Biochemist: Which surface of the target does this nanobody cover? The target is a DUF2442 domain-containing protein from Streptomyces.

Target sequence: MEHAPILVQRISPAGGRRVVIRIRGVDTVLGVAFSDADLIEFLRRIEIPDPDELVLGDSEVIAWQGGRPHQYE

Starting nanobody: EVQVVESGGGLVQPGGSLRLSCAASGFSFTSGIVIIGWYRQAPGNQHERVAIIFASGSTFYPDSVKGRFTISRDNAKNTGYLQMNSLKSEDTAVYYCATLQILESHKLAEYWGQGTQVTVSS

Structure prediction before any mutation:
Amino acid sequence: MEHAPILVQRISPAGGRRVVIRIRGVDTVLGVAFSDADLIEFLRRIEIPDPDELVLGDSEVIAWQGGRPHQYE
Amino acid sequence: EVQVVESGGGLVQPGGSLRLSCAASGFSFTSGIVIIGWYRQAPGNQHERVAIIFASGSTFYPDSVKGRFTISRDNAKNTGYLQMNSLKSEDTAVYYCATLQILESHKLAEYWGQGTQVTVSS
Repeated sequence: MEHAPILVQRISPAGGRRVVIRIRGVDTVLGVAFSDADLIEFLRRIEIPDPDELVLGDSEVIAWQGGRPHQYE
Repeated sequence: EVQVVESGGGLVQPGGSLRLSCAASGFSFTSGIVIIGWYRQAPGNQHERVAIIFASGSTFYPDSVKGRFTISRDNAKNTGYLQMNSLKSEDTAVYYCATLQILESHKLAEYWGQGTQVTVSS
């Protein structure tokens, strides 16, 4: 995979970050995360293996678009 | 050689139905986690996701097709399906099957077919 398929969008004015999965250049919203626990749960629902390792280990399959990783406010 | 091949497109009148198939070869729907999506593109438009089915069986549809389109999968046959009912002229597009494979190593692979034309016209 040349690009990260899991995108954590910029922090919204109301707080939280929209999480999308990108397939064929098209985004599908998984939810709005207010914490790493939320992000991990979204990935668990789509059965990504070991989603806690992926999120907490700063895997390249997640792109943080704006703000800093693990920051939700 | 990995291939994803769509079939089942054609010409149909408004209100009609079609069933699209997405046959995969060179990888297995049971190897790691496989997410299947159907996407469409009409001339001059961007790609639109019309259905997604996750390995869990959970599905997602945009409002434009919700209630009319149903995505399903048969992992034993390595095939995904899109049942399209109550077709409208607005559904005219090339339909693409795309797969995202997620391996235990967190390696990801995305595969696309060549597309199948669906034309809804009276």

Structural biologist: It covers largely hydrophobic strands and the neighbouring loops and helices, including target Pro5, Ile23, Arg24 and Ile46. Numbering runs sequentially along each chain, without an antibody scheme. All structures and binding outcomes here are computed rather than measured.

Biochemist: Does L100F/L108M make the association less stable?

Structural biologist: Yes, it is predicted to be less stable. In the binder's CDR3, Leu100 lies against target Pro5, Ile21 and Ile23, and Leu108 against target Pro5 and Val61. The mutant cannot be placed reliably, and neither replacement can be blamed alone.

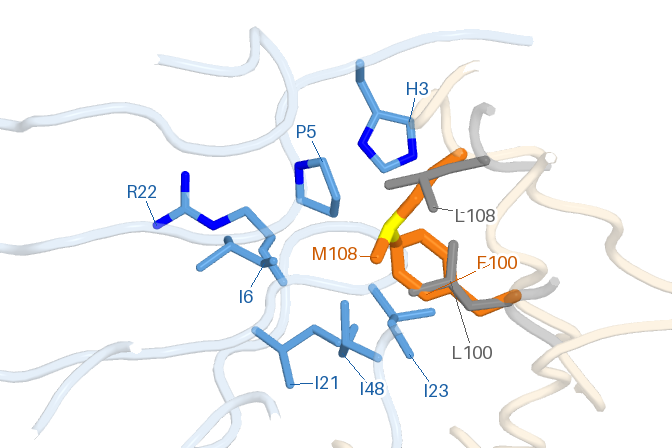
L100F/L108M near target Pro5, Ile21 and Ile23, with old side chains gray, new ones orange and target residues blue. Only one of the repeated predictions is pictured each time, with dashes for its possible hydrogen bonds; the description keeps to bonds found in a majority of the models.

Biochemist: True or false: L100Y binds less tightly than the parent sequence, our best so far.

Structural biologist: True, as modelled. Its pose is uncertain, but tyrosine's rigid ring and hydroxyl may fit poorly on the nonpolar patch that leucine covers.

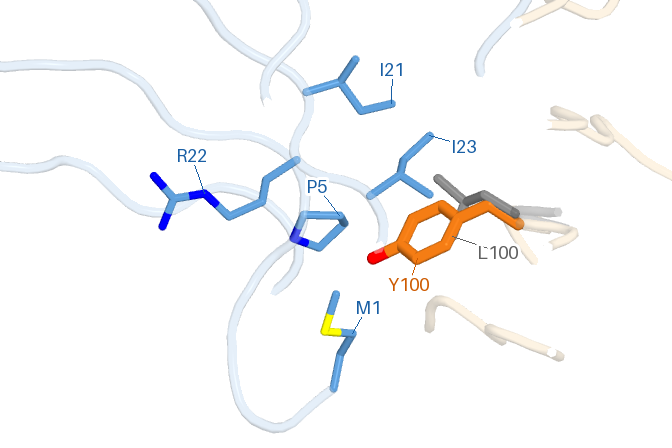
L100Y near target Pro5, Ile21 and Ile23.

Biochemist: Does I52Q/L100E strengthen or weaken the complex?

Structural biologist: It greatly weakens the predicted complex, leaving no dependable pose. Binder Ile52 only grazes target Ile23 and Thr28, so I suspect the cost of burying a charge in place of Leu100, though the two effects aren't separated.

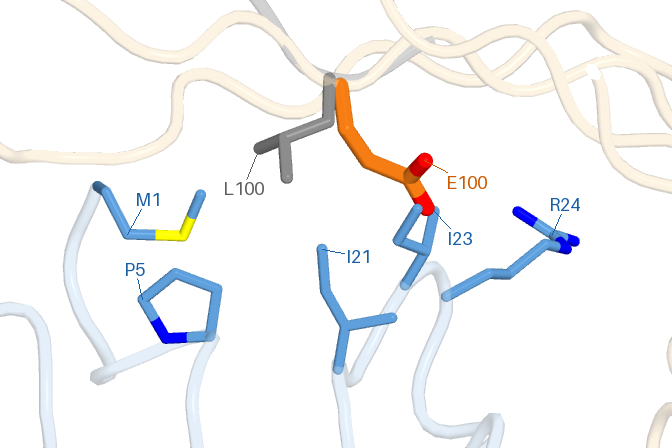
L100E laid onto the parent's pose, near target Pro5, Ile21 and Ile23.

Biochemist: Does L103I/L108A destabilize the association?

Structural biologist: No, computed stability rises, and this becomes the parent sequence. Binder Ala108 keeps target Pro5 but loses Val61, and position 103 gives up a marginal touch on target Pro49. The loop seems to resettle: binder Ser105 gains a backbone hydrogen bond to target Ser59, while binder His106 loses its bond to the target's Pro49 backbone. Either replacement could be responsible.

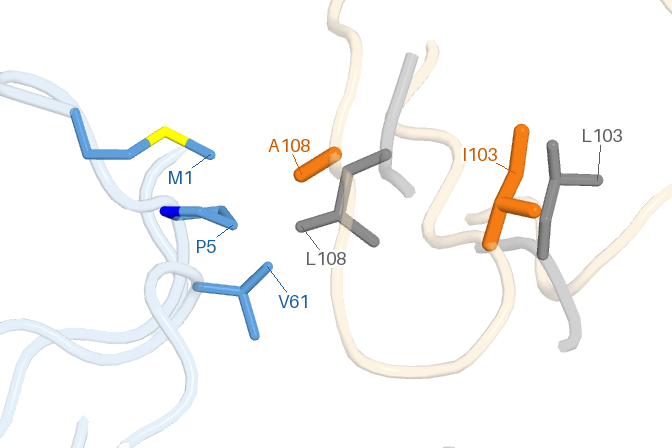
L103I/L108A with target Met1, Pro5 and Val61.

Biochemist: True or false: A98L loosens binding.

Structural biologist: True, in the prediction. Binder Ala98 sits against target Arg24. Leucine also reaches target Ile23, but the binder's Tyr39 and Tyr96 lose hold of that arginine, which suggests crowding.

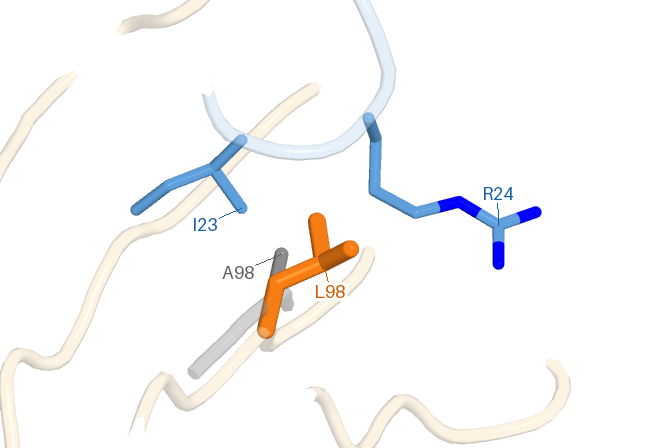
A98L beside target Ile23 and Arg24.

Biochemist: Does F60D strengthen or weaken the complex?

Structural biologist: It strengthens the modelled complex and is carried forward. In this parent, CDR2's Phe60 has no lasting contact. Aspartate just brushes target Thr28, against which binder Arg49 stops packing. A polar group may suit this edge, but the contacts don't explain the gain.

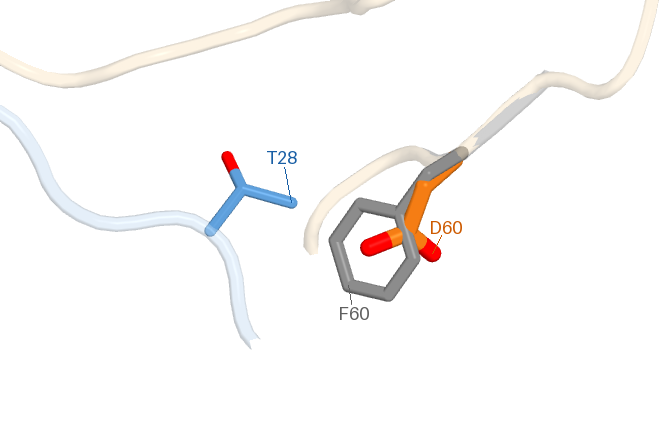
F60D beside target Thr28.

Biochemist: Is the association less stable with F54R?

Structural biologist: Yes, predicted stability falls. Binder Phe54 spans target Leu30 and Ile46, whereas arginine keeps only Ile46. A charged side chain probably covers that hydrophobic pair less well than a ring.

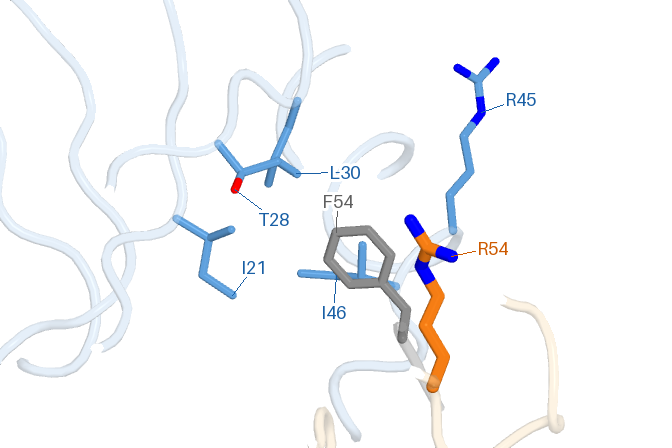
F54R near target Leu30, Arg45 and Ile46.

Biochemist: True or false: I52M binds less tightly than the parent sequence.

Structural biologist: True, it is expected to. Both side chains rest on target Thr28, so the contacts offer no explanation. Perhaps the stiffer, branched isoleucine holds its shape better.

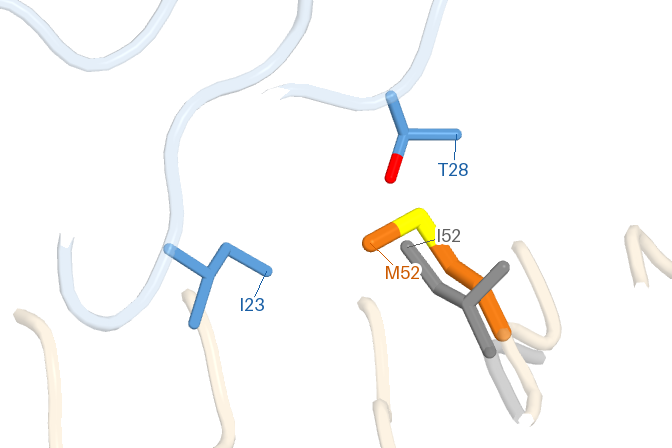
I52M near target Ile23 and Thr28.

Biochemist: Does S105K strengthen or weaken the complex?

Structural biologist: Neither, by prediction, so serine stays. Lysine keeps the backbone hydrogen bond to target Ser59 and trades contact with target Leu54 for a salt bridge to Glu53. Exposed ion pairs often add little, because water already stabilizes both charges.

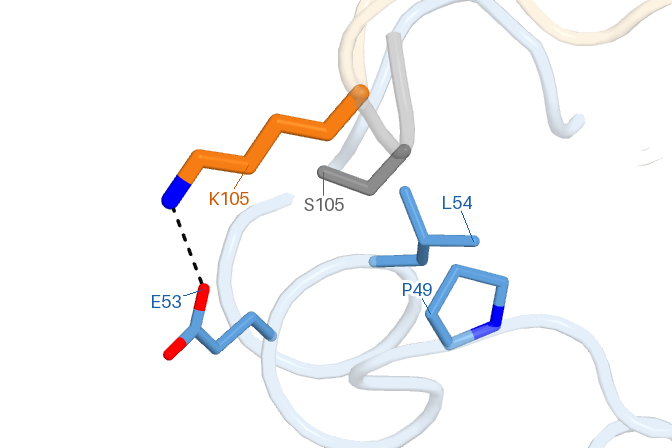
S105K near target Pro49, Glu53 and Leu54.

Biochemist: Does E110V make the association less stable?

Structural biologist: No, computed stability is about the same, and glutamate stays. Binder Glu110 leans on target Ile23 and hydrogen-bonds to the Arg24 backbone. Valine loses the bond and hardly reaches Ile23, but new contacts elsewhere, such as binder Ile35 with target Ile21, may compensate.

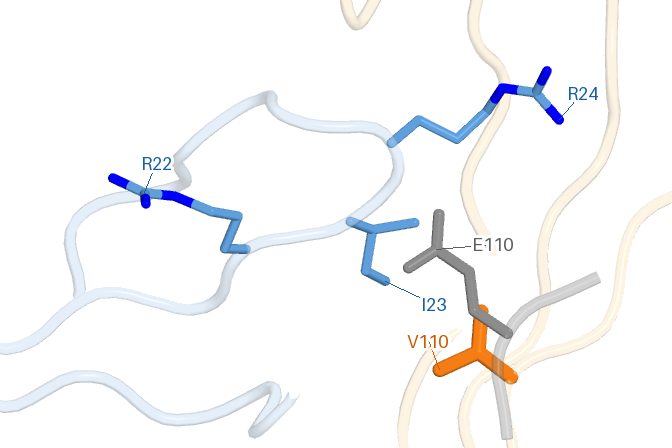
E110V near target Arg22, Ile23 and Arg24.

Biochemist: True or false: the I33A mutant binds less tightly.

Structural biologist: False; it is predicted to bind far more tightly and becomes the parent sequence. In CDR1, Ile33 meets target Glu47 and Pro49, whereas alanine meets Ile48. Binder Ser56 gains a hydrogen bond to the target's Arg45 backbone and contact with Ile46, and binder Ile102 reaches target Ile6. Removing bulk plausibly lets the surfaces settle closer, outweighing lost links to target Ile21 and Ser59.

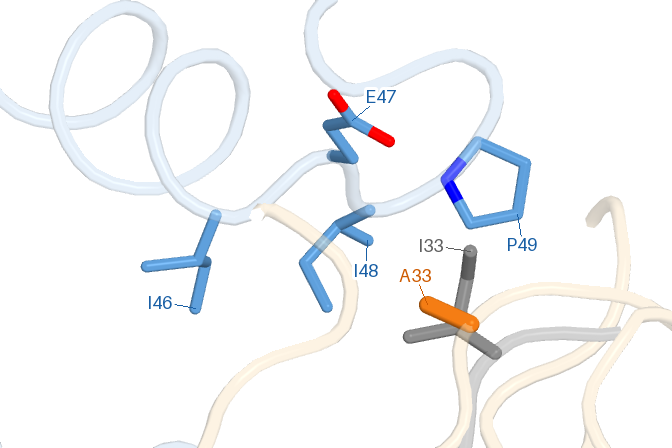
I33A beside target Glu47, Ile48 and Pro49.

Biochemist: Does S56K strengthen or weaken the complex?

Structural biologist: It weakens the modelled complex severely. Lysine still touches target Glu47, but forfeits serine's bond to the Arg45 backbone and its contact with Ile46. It is probably too long for this spot, despite the nearby negative charge.

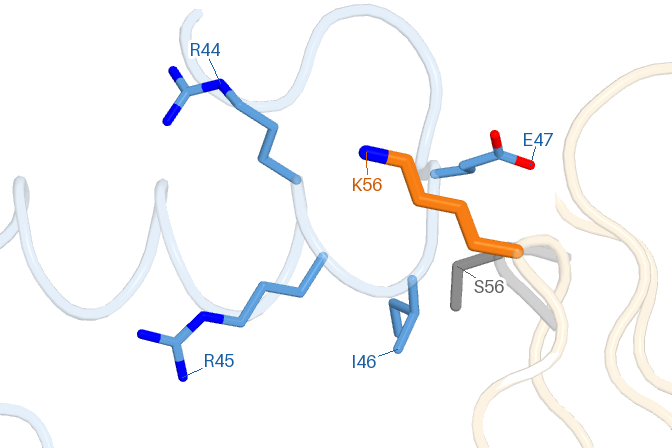
S56K near target Arg45, Ile46 and Glu47.

Biochemist: Does S56L lower stability?

Structural biologist: Yes, the predicted association is less stable. Leucine likewise keeps target Glu47 and loses Ile46 and the hydrogen bond, so charge is unlikely to be lysine's only problem.

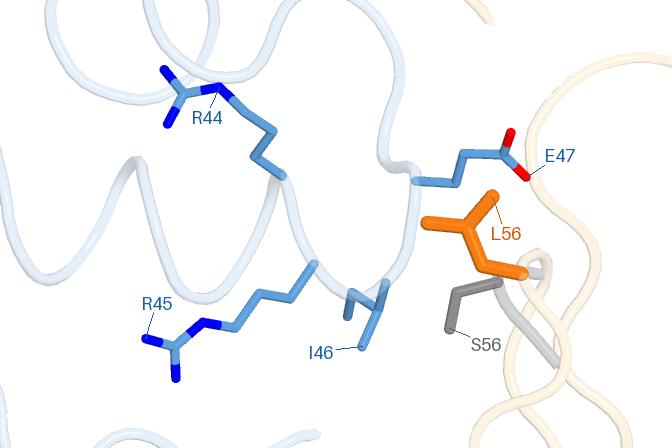
S56L near target Arg45, Ile46 and Glu47.

Biochemist: True or false: H106L binds less tightly than the parent sequence.

Structural biologist: True, as computed. Binder His106 rests against target Ser59, while leucine finds no consistent partner. Histidine may suit that polar spot better, even though binder Ser105 regains its backbone bond there in the mutant.

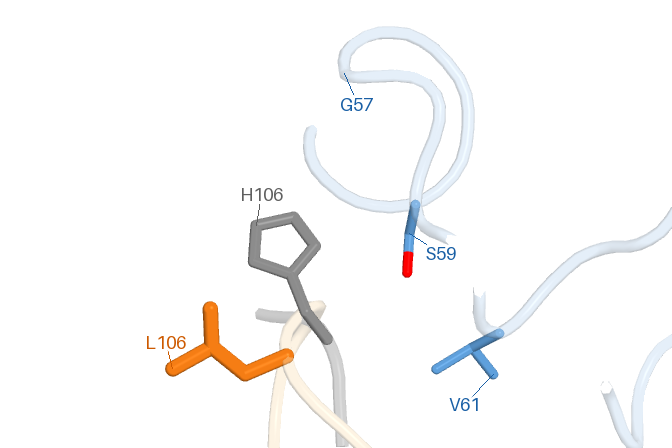
H106L near target Gly57, Ser59 and Val61.

Biochemist: Is the complex stronger or weaker with S56N?

Structural biologist: Weaker, in the prediction. Asparagine preserves the bond to the target's Arg45 backbone and the Glu47 contact, yet loses Ile46. The hydrogen bond alone appears insufficient, and serine's small size probably matters too.

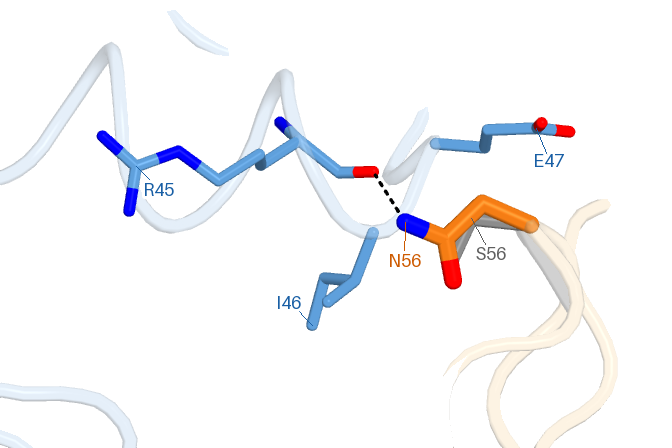
S56N beside target Arg45, Ile46 and Glu47.

Biochemist: Does L100M make the association less stable?

Structural biologist: Yes, modelled stability drops. Methionine touches target Pro5 and Ile23 as leucine does. Binder Ile102 gains target Val61, but binder Ala33 loses target Ile48. I infer that leucine's branched shape matters as well as its hydrophobicity.

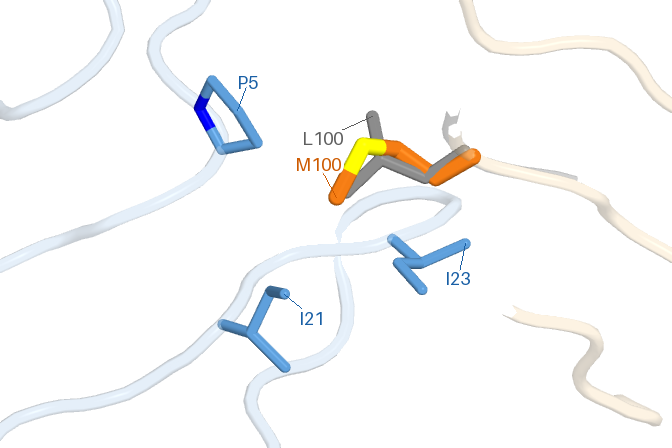
L100M near target Pro5, Ile21 and Ile23.

Biochemist: True or false: S105M/E110W loosens binding.

Structural biologist: True, predicted binding is much weaker. Binder position 105 stays marginal, while Trp110 abandons glutamate's partners, target Ile23 and Arg24, for Glu2, His3 and Pro5. Since valine loses the hydrogen bond without evident cost, tryptophan's bulk is a likelier cause, although methionine may contribute.

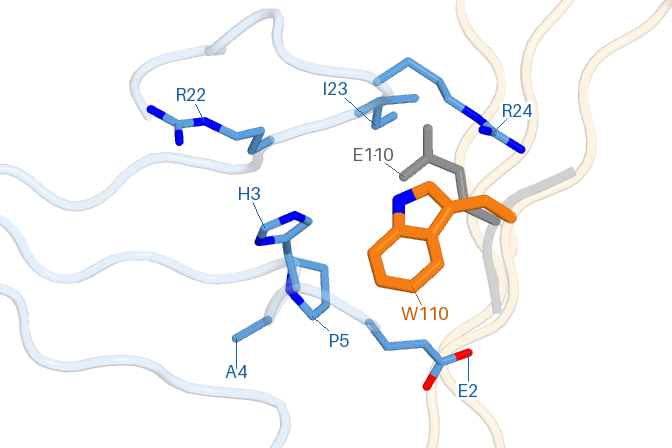
E110W with target Glu2, His3, Pro5, Ile23 and Arg24.

Biochemist: Does K107M strengthen or weaken the complex?

Structural biologist: It is predicted to do neither, so lysine stays. Both side chains merely skim target Val61, suggesting that this position contributes little.

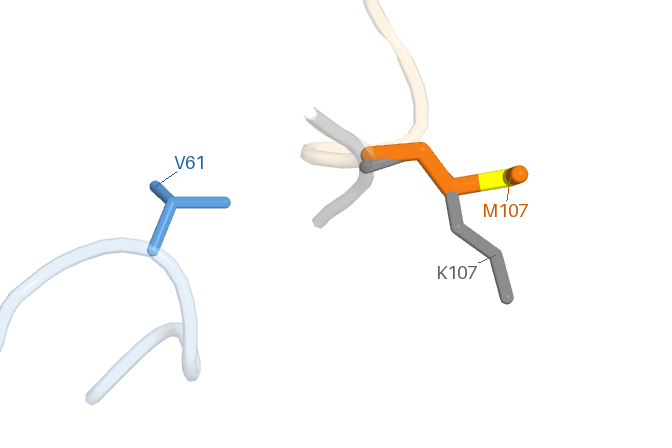
K107M beside target Val61.

Biochemist: Does A108Y destabilize the association?

Structural biologist: No, expected stability is roughly equal, and alanine stays. Tyrosine keeps target Pro5 and adds Val61, while binder Ile102 shifts from target Ile6 to Val61. There seems to be room for a ring, but no net reward.

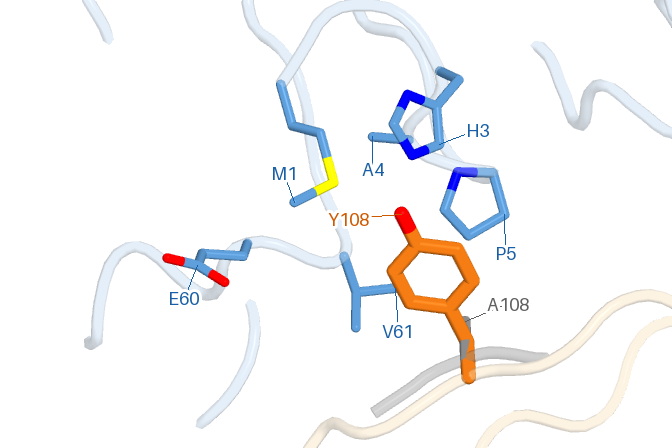
A108Y near target Pro5, Glu60 and Val61.

Biochemist: Which design ranks highest overall?

Structural biologist: The mutant carrying I33A/F60D/L103I/L108A. It is predicted to bind far better than the start, with a confidently modelled interface.

Its sequence: EVQVVESGGGLVQPGGSLRLSCAASGFSFTSGAVIIGWYRQAPGNQHERVAIIFASGSTDYPDSVKGRFTISRDNAKNTGYLQMNSLKSEDTAVYYCATLQIIESHKAAEYWGQGTQVTVSS

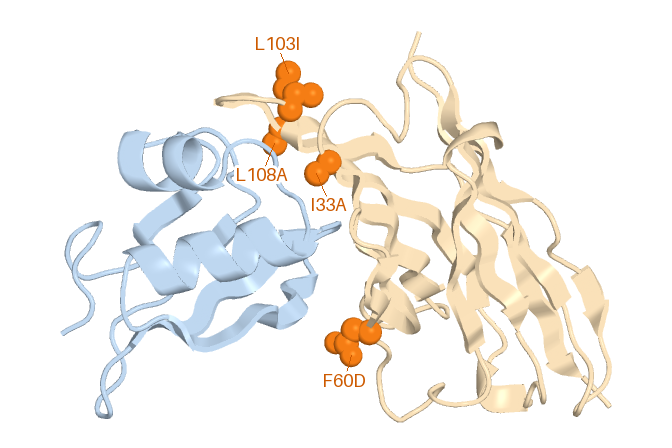
The whole final complex, with the target pale blue, the binder pale orange and side chains that differ from the start as orange spheres.

Biochemist: So what does this target want from a binder?

Structural biologist: The predictions favor well-fitted hydrophobic side chains: binder Leu100 on target Pro5 and Ile23, binder Phe54 on target Leu30 and Ile46, and binder Ile52 on target Thr28. Facing the target's Arg45 to Ile48 stretch, they favor small residues, alanine at binder position 33 and a hydrogen-bonding serine at 56. A small Ala98 appears to leave room for the binder's Tyr39, Tyr96 and Trp112 around target Arg24. At the binder's edges, Asp60 and His106 are preferred, while positions 105, 107 and 108 tolerate some change.

The models argue against aromatic, charged or more flexible substitutes for binder Leu100, arginine at 54, and extra bulk at 33, 56, 98 and probably 110.